Scientist: The target is a DUF2508 family protein from Bacillaceae, or possibly one domain of it: MLFKRKGYLRKQADQSLLQTLHELKDVWNKQKEIVERSVEPSGAVLAKLKVDEAKYFFLLKEAKRRKIRMG

The starting antibody Fv, numbered sequentially along each chain, is: VH: EVQLVESGGGLVQPGGSLRLSCAASGFTISSYAMTWVRQAPGKGLEWVSVIRNDGSTNYADSVKGRFTISRHNSKNTLFLQMNSLRAEDTAVYYCARSGYLDALDVWGQGTTVTVSS VL: DIQMTQSPSSLSASVGDRVTITCRASQSISDQLNWYQQKPGKAPKLLIFAADMLNTGAPSRFSGSGSGTDFTLTISSLQPEDFATYYCQQAYKYRPLTFGQGTKLEIK

Backbone model:
Amino acid sequence: MLFKRKGYLRKQADQSLLQTLHELKDVWNKQKEIVERSVEPSGAVLAKLKVDEAKYFFLLKEAKRRKIRMG
Amino acid sequence: EVQLVESGGGLVQPGGSLRLSCAASGFTISSYAMTWVRQAPGKGLEWVSVIRNDGSTNYADSVKGRFTISRHNSKNTLFLQMNSLRAEDTAVYYCARSGYLDALDVWGQGTTVTVSS
Amino acid sequence: DIQMTQSPSSLSASVGDRVTITCRASQSISDQLNWYQQKPGKAPKLLIFAADMLNTGAPSRFSGSGSGTDFTLTISSLQPEDFATYYCQQAYKYRPLTFGQGTKLEIK
Repeated sequence: MLFKRKGYLRKQADQSLLQTLHELKDVWNKQKEIVERSVEPSGAVLAKLKVDEAKYFFLLKEAKRRKIRMG
Repeated sequence: EVQLVESGGGLVQPGGSLRLSCAASGFTISSYAMTWVRQAPGKGLEWVSVIRNDGSTNYADSVKGRFTISRHNSKNTLFLQMNSLRAEDTAVYYCARSGYLDALDVWGQGTTVTVSS
Repeated sequence: DIQMTQSPSSLSASVGDRVTITCRASQSISDQLNWYQQKPGKAPKLLIFAADMLNTGAPSRFSGSGSGTDFTLTISSLQPEDFATYYCQQAYKYRPLTFGQGTKLEIK
């Protein structure tokens, strides 16, 4: 019982991390598209791109440290 | 089970048009980015187009202006309208779902398009 | 556009061999690289995402490594069912999501 409950909580935390990664990747992808389609993107647009990227990769490193498998 | 099923392939003459369908089951297509990938006979995989969950689209340069990706959310179906077809468009066309981290985690079995006189 | 180049184009190996396939990007893609397996007449299947994260259902003998421009897929002990063509695909830019040209693995 305790091992099943512990495994369930770990699985829930992993799924939450993966969902957050999905959302961060989507945000980062959208900002990449804005920059790519802009003739001369503003400093604020470029700064947001760097922030979105940093958030995504920070969390991705955490997912890899946990050795999460997708699917 | 999550599945994708393509249909609408066939033989068409150059300059013709064809509409491919991809019926999804076991998930809601509007919740994912959906992708078309093609494979010419004996060749590798070539990305064709994507429609994201927000409705934004992108196309490979080789098909831009000729192909249109769309979806019908109530039918849970992805489409590819192919106009001004050329011999080099001959391929098996796969639809695929972009899962976590933009990995194509679900693929259909493909539908064959042959563009020939 | 980001060009993806695989090496070798084909190779033959025996059951039990350690096999390494490489993929090179024309510019840095960080670890945003996926690997697919395709058997003749079948759709591709996802094996590895984000360079080194194994997909559920993929055998543990498959592993990936790399970041930046140089990536590898390794099969630690080749099995008969691993006869297939393997594709890398960058996921850094989605216009276009480009694939490598493929590596055909034949079992002797």

Colleague: All structures here are predicted, and the binding outcomes are computed from their interfaces rather than measured.

Scientist: The first trial is H:G99S + H:Y100S, with H: and L: marking the antibody's heavy and light chains. What do these residues touch?

Colleague: In CDR-H3, H:Gly99 grazes the target's His22, while H:Tyr100 lies against Leu18, His22 and Met70. The pair underperforms in silico. H:Ser99 reaches Met70, but H:Ser100 keeps only His22, probably being too small to replace the ring.

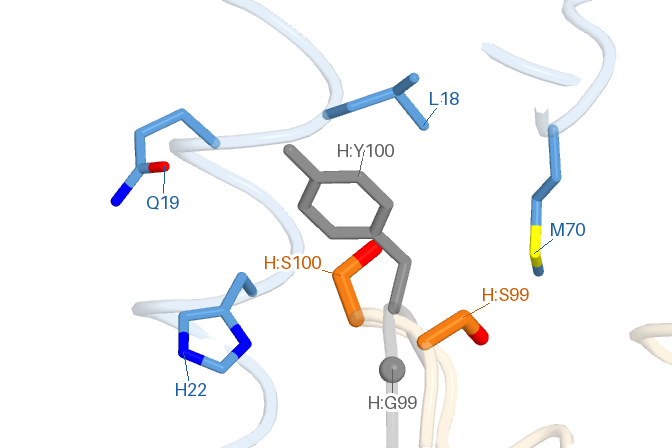
H:G99S + H:Y100S near Leu18, Gln19, His22 and Met70, with old side chains gray, new ones orange and target residues blue. Throughout, dashed lines are the polar contacts of just the one model drawn; the text follows the consensus of the predictions, so the two can differ.

Scientist: What about L:A91E + L:R95K in CDR-L3?

Colleague: L:Ala91 hydrogen-bonds through its backbone to target Lys25, and L:Arg95 forms a salt bridge with Glu36. This trial is expected to reduce affinity sharply. L:Glu91 pairs with Lys25, but L:Lys95 finds no lasting partner and H:Asp102 loses its bond to Asn29. Another carboxylate may crowd the groups already around Lys25.

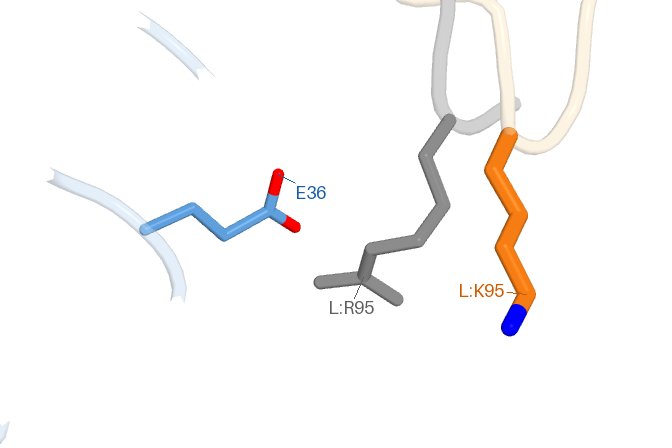
L:R95K beside target Glu36.

Scientist: And H:D102W + L:D31L?

Colleague: Both aspartates pair with target lysines: H:Asp102 with Lys25, while also bonding to Asn29, and L:Asp31 with Lys64. The variant underperforms in silico. H:Trp102 rests against Lys25 and Asn29 and bonds to Asp26, while L:Leu31 meets Phe57 and Leu60. The added packing apparently cannot repay the lost charge pairing.

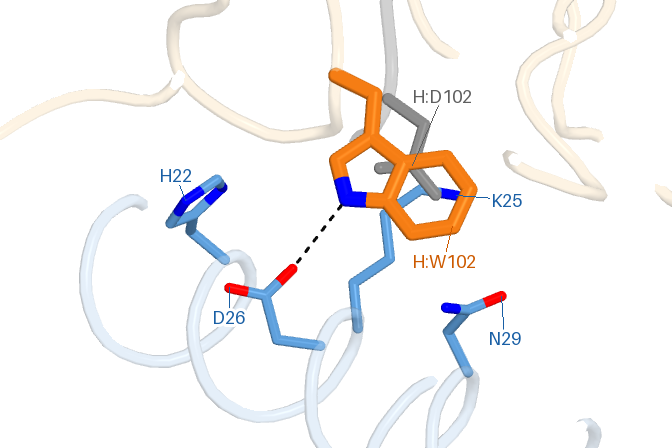
H:D102W with target His22, Lys25, Asp26 and Asn29.

Scientist: How does H:L101I + L:T56A fare?

Colleague: H:Leu101 nestles against target Leu21, Tyr56 and Met70. In CDR-L2, L:Thr56 bonds to the Met70 backbone and touches Gly71. Predicted affinity is about unchanged. H:Ile101 retains Leu21 and Tyr56, and L:Ala56 keeps the backbone-to-backbone bond, which may be enough. The starting design remains the running best.

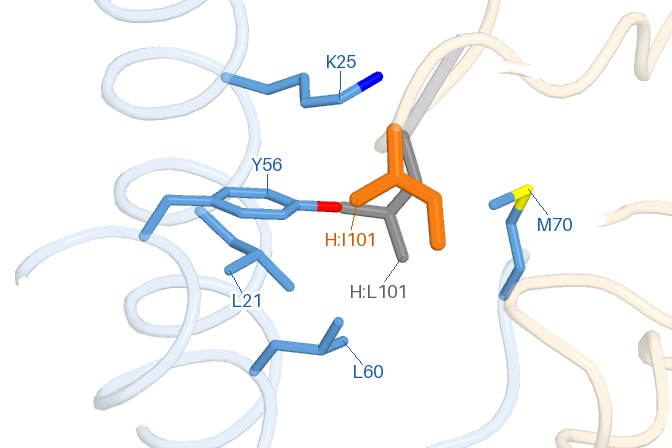
H:L101I among target Leu21, Lys25, Tyr56, Leu60 and Met70.

Scientist: What happens with H:G99R + L:M53R?

Colleague: H:Gly99 has only its faint contact with target His22, while L:Met53 in CDR-L2 leans on Ala63 and Lys64. The pair underperforms badly in silico. H:Arg99 merely skims Gln15 and His22. L:Arg53 bonds to the Lys64 backbone but loses Ala63. Positive charge beside that lysine could be costly, though the edits cannot be separated.

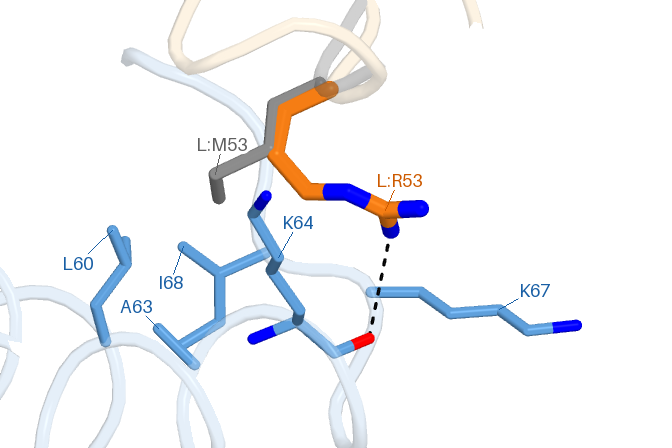
L:M53R near target Leu60, Ala63, Lys64, Lys67 and Ile68.

Scientist: And L:Q32W + L:M53V?

Colleague: L:Gln32 in CDR-L1 hydrogen-bonds to target Lys25 and Tyr56 and sits against Tyr56 and Phe57, while L:Met53 covers Ala63 and Lys64. These edits are expected to reduce affinity greatly. No reliable placement emerges, so the new contacts are unknown. Tryptophan may be too bulky for the glutamine's site, but valine could also contribute.

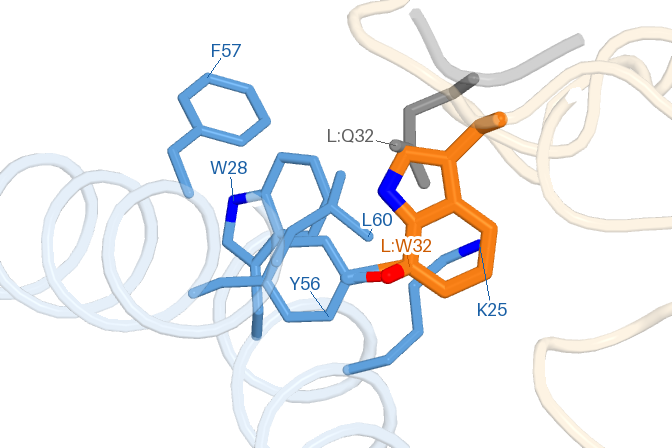
The site of L:Q32W, with target Lys25, Trp28, Tyr56, Phe57 and Leu60.

Scientist: What does H:G99D + L:T56N do?

Colleague: It replaces the glycine near target His22 and the threonine holding Met70 and Gly71. The result underperforms in silico. H:Asp99 touches Met70, while L:Asn56 shifts to Arg69 and loses the Met70 hydrogen bonds. Even alanine keeps the backbone bond, so its loss may matter, as may a carboxylate against methionine.

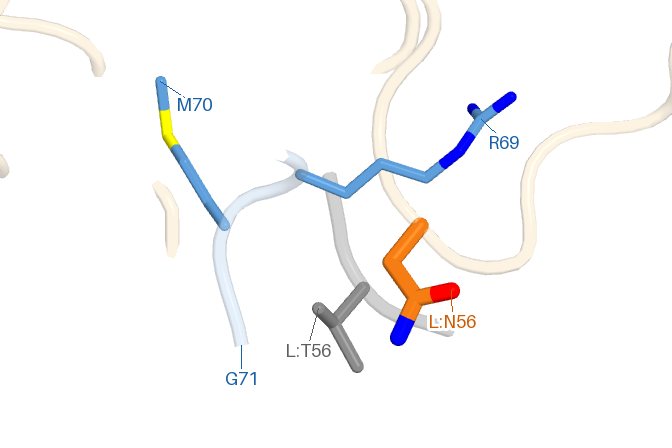
L:T56N beside target Arg69, Met70 and Gly71.

Scientist: How about L:L54A + L:R95P?

Colleague: L:Leu54 in CDR-L2 rests on target Arg69, and L:Arg95 pairs with Glu36. They come out level with the running best in silico. L:Ala54 only brushes Ile68, Arg69 and Met70. L:Pro95 makes no stable contact, but L:Lys93 takes over Glu36. The arginine seems replaceable, at least when a neighbour steps in.

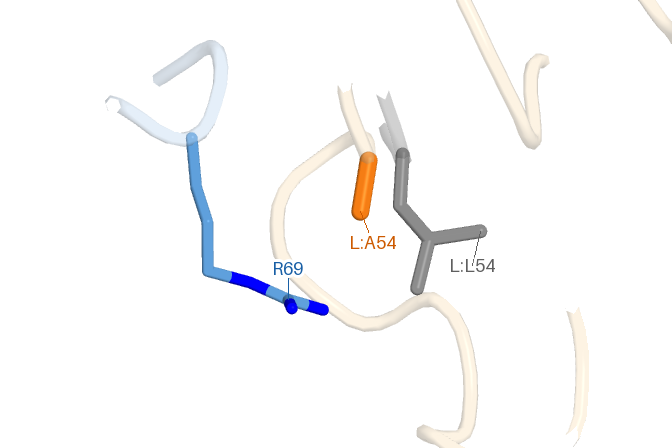
L:L54A next to target Arg69.

Scientist: What about L:Q32E + L:M53L?

Colleague: These again replace the glutamine bonded to target Lys25 and Tyr56 and the methionine on Ala63 and Lys64. The combination is expected to enhance affinity and becomes the running best. L:Glu32 forms a salt bridge with Lys25, keeps the Tyr56 bond and touches Trp28. L:Leu53 lies along Lys64 and Lys67, and H:Leu101 gains contact with Lys25, though L:Arg95 releases Glu36. Glutamate plausibly helps by adding charge within glutamine's shape, but leucine may share the credit.

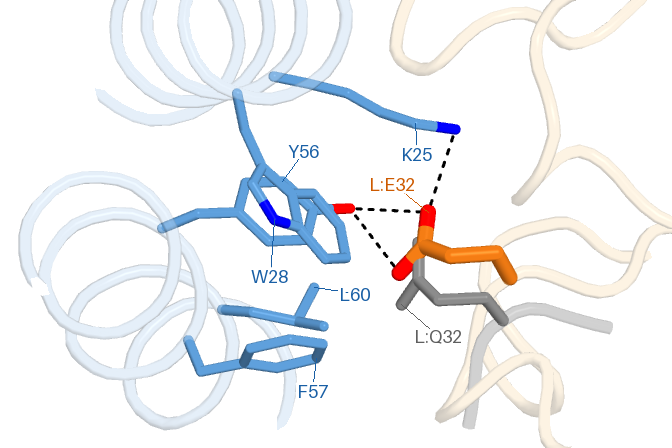
L:Q32E among target Lys25, Trp28, Tyr56, Phe57 and Leu60.

Scientist: On that background, what does H:Y100H + L:N55W give?

Colleague: H:Tyr100 now spans target Leu18, Gln19, His22 and Met70, while L:Asn55 bonds through its backbone to Arg69. This trial is expected to reduce affinity substantially. H:His100 loses Gln19 but bonds to the Leu18 backbone. L:Trp55 keeps Arg69 and adds Met70 and Gly71. Meanwhile H:Leu101 loses Lys25 and H:Asp105 loses Met70, so either new ring may unsettle CDR-H3.

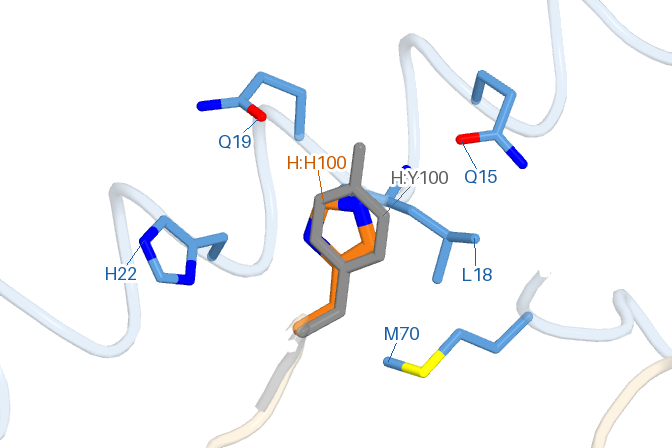
H:Y100H with target Gln15, Leu18, Gln19, His22 and Met70.

Scientist: And H:G99K + L:S30K?

Colleague: H:Gly99 is still at the fringe of target His22, and L:Ser30 in CDR-L1 touches Phe57. The pair outperforms the running best in silico and is carried forward. L:Lys30 keeps Phe57 and reaches Glu53 for a salt bridge, whereas H:Lys99 only grazes Gln15 and His22. The new charge pair is the likelier cause, although neither edit appears alone.

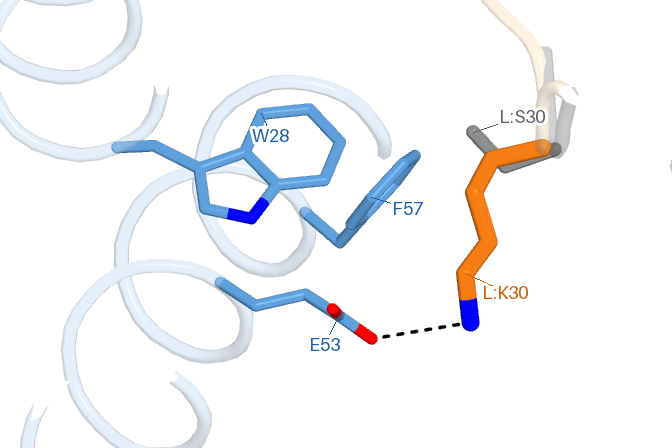
L:S30K near target Trp28, Glu53 and Phe57.

Scientist: How does L:L54M + L:A91V compare?

Colleague: L:Leu54 lies on target Arg69, and L:Ala91 offers its backbone to Lys25. Expected affinity stays about the same. L:Met54 keeps Arg69 and adds a backbone bond to Met70, while H:Asp102 loses Asn29 and L:Ala58 loses Arg69. L:Val91 preserves the Lys25 bond, so a small neutral side chain seems acceptable there.

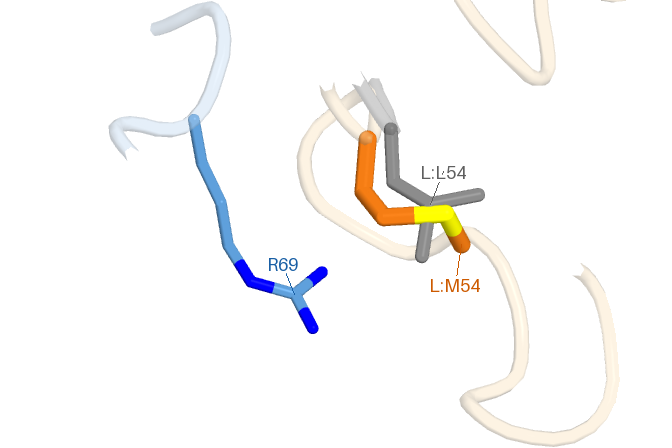
L:L54M against target Arg69.

Scientist: What if the pairing is L:D31Q + L:L54M?

Colleague: L:Asp31 now touches target Phe57 and Leu60 besides pairing with Lys64, and L:Leu54 still rests on Arg69. This ties with the running best in silico. L:Gln31 keeps the packing and hydrogen-bonds to Lys64, while L:Met54 holds Arg69. A neutral polar partner may be enough for that lysine.

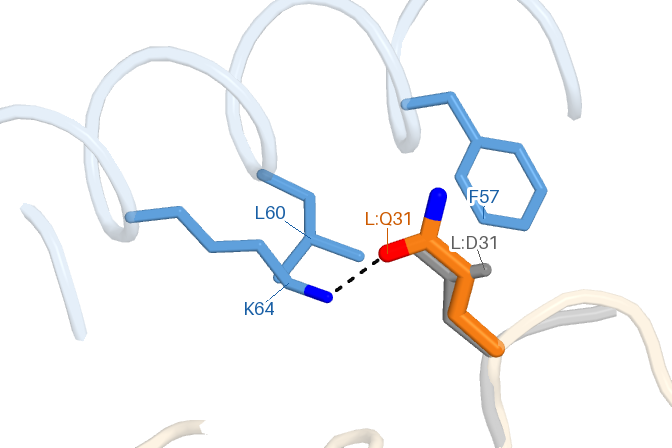
L:D31Q with target Phe57, Leu60 and Lys64.

Scientist: And H:Y100W + L:R95N?

Colleague: H:Tyr100 covers target Leu18, Gln19, His22 and Met70, while L:Arg95 no longer has a consistent partner. The variant underperforms in silico. H:Trp100 touches the same residues, L:Asn95 stays unengaged, and L:Asn55 loses its Arg69 bond. The contacts explain little, although every trial replacing this tyrosine has fallen behind.

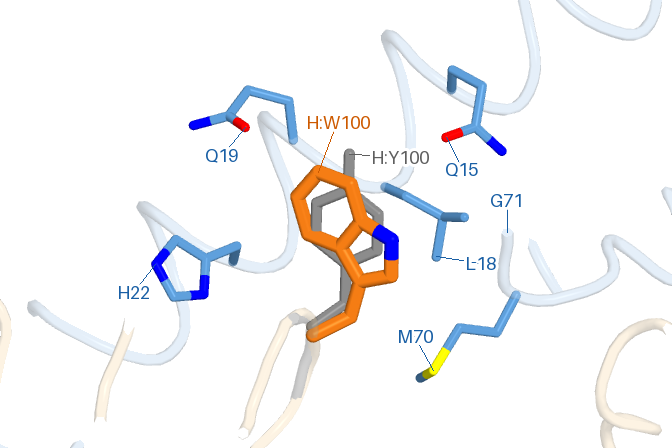
H:Y100W near target Gln15, Leu18, Gln19, His22, Met70 and Gly71.

Scientist: What about L:D52S + L:A91V?

Colleague: L:Asp52 in CDR-L2 lies against target Lys64 and forms a salt bridge with it, and L:Ala91 bonds to Lys25. Predicted affinity is essentially unchanged. L:Ser52 hydrogen-bonds to Lys64, and L:Val91 again keeps its backbone bond. With L:Asp31 still present, this charge may be dispensable.

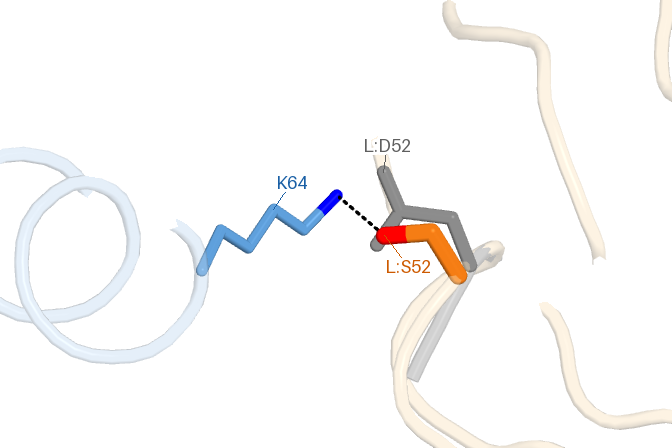
L:D52S beside target Lys64.

Scientist: Which design is best overall?

Colleague: The one carrying L:Q32E + L:M53L and H:G99K + L:S30K, which outperforms the start in silico and has a confidently predicted interface: VH: EVQLVESGGGLVQPGGSLRLSCAASGFTISSYAMTWVRQAPGKGLEWVSVIRNDGSTNYADSVKGRFTISRHNSKNTLFLQMNSLRAEDTAVYYCARSKYLDALDVWGQGTTVTVSS VL: DIQMTQSPSSLSASVGDRVTITCRASQSIKDELNWYQQKPGKAPKLLIFAADLLNTGAPSRFSGSGSGTDFTLTISSLQPEDFATYYCQQAYKYRPLTFGQGTKLEIK

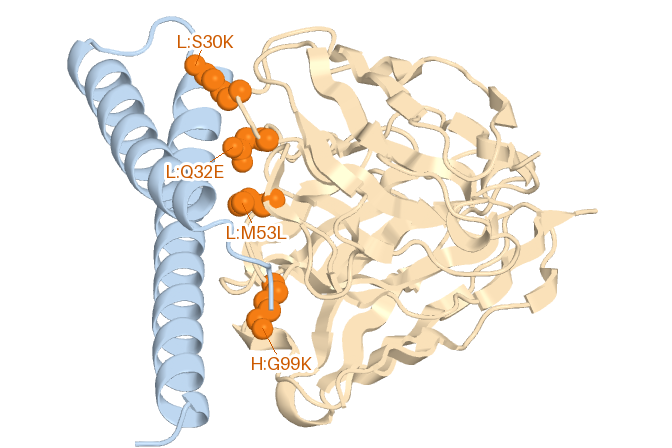
The whole final complex, with the target pale blue, the binder pale orange and side chains that differ from the start as orange spheres.

Scientist: So what does this target want from a binder?

Colleague: The predictions favor well-placed charges around a packed centre, although paired edits leave individual credit uncertain. Target Lys25 suits carboxylates at L:32 and H:102, with a small neutral residue at L:91. Glu53 suits lysine at L:30. Lys64 suits acidic or polar partners at L:31 and L:52, either of which can give up its charge, with leucine alongside at L:53.

For packing, they favor tyrosine at H:100 over the target's Leu18, His22 and Met70, and leucine or isoleucine at H:101 against Leu21. CDR-L2 holds the Arg69 to Gly71 tail largely through backbone bonds, and L:54 accepts alanine, leucine or methionine.

They disfavor replacing H:Tyr100, swapping lysine-binding aspartates for hydrophobic residues, and losing the hold on the tail. Tryptophan at L:32 or L:55, arginine or valine at L:53, and glutamate at L:91 all occur in the largest predicted setbacks. A new contact alone is no guarantee, and the favored designs add charge pairs while keeping most of the surrounding fit.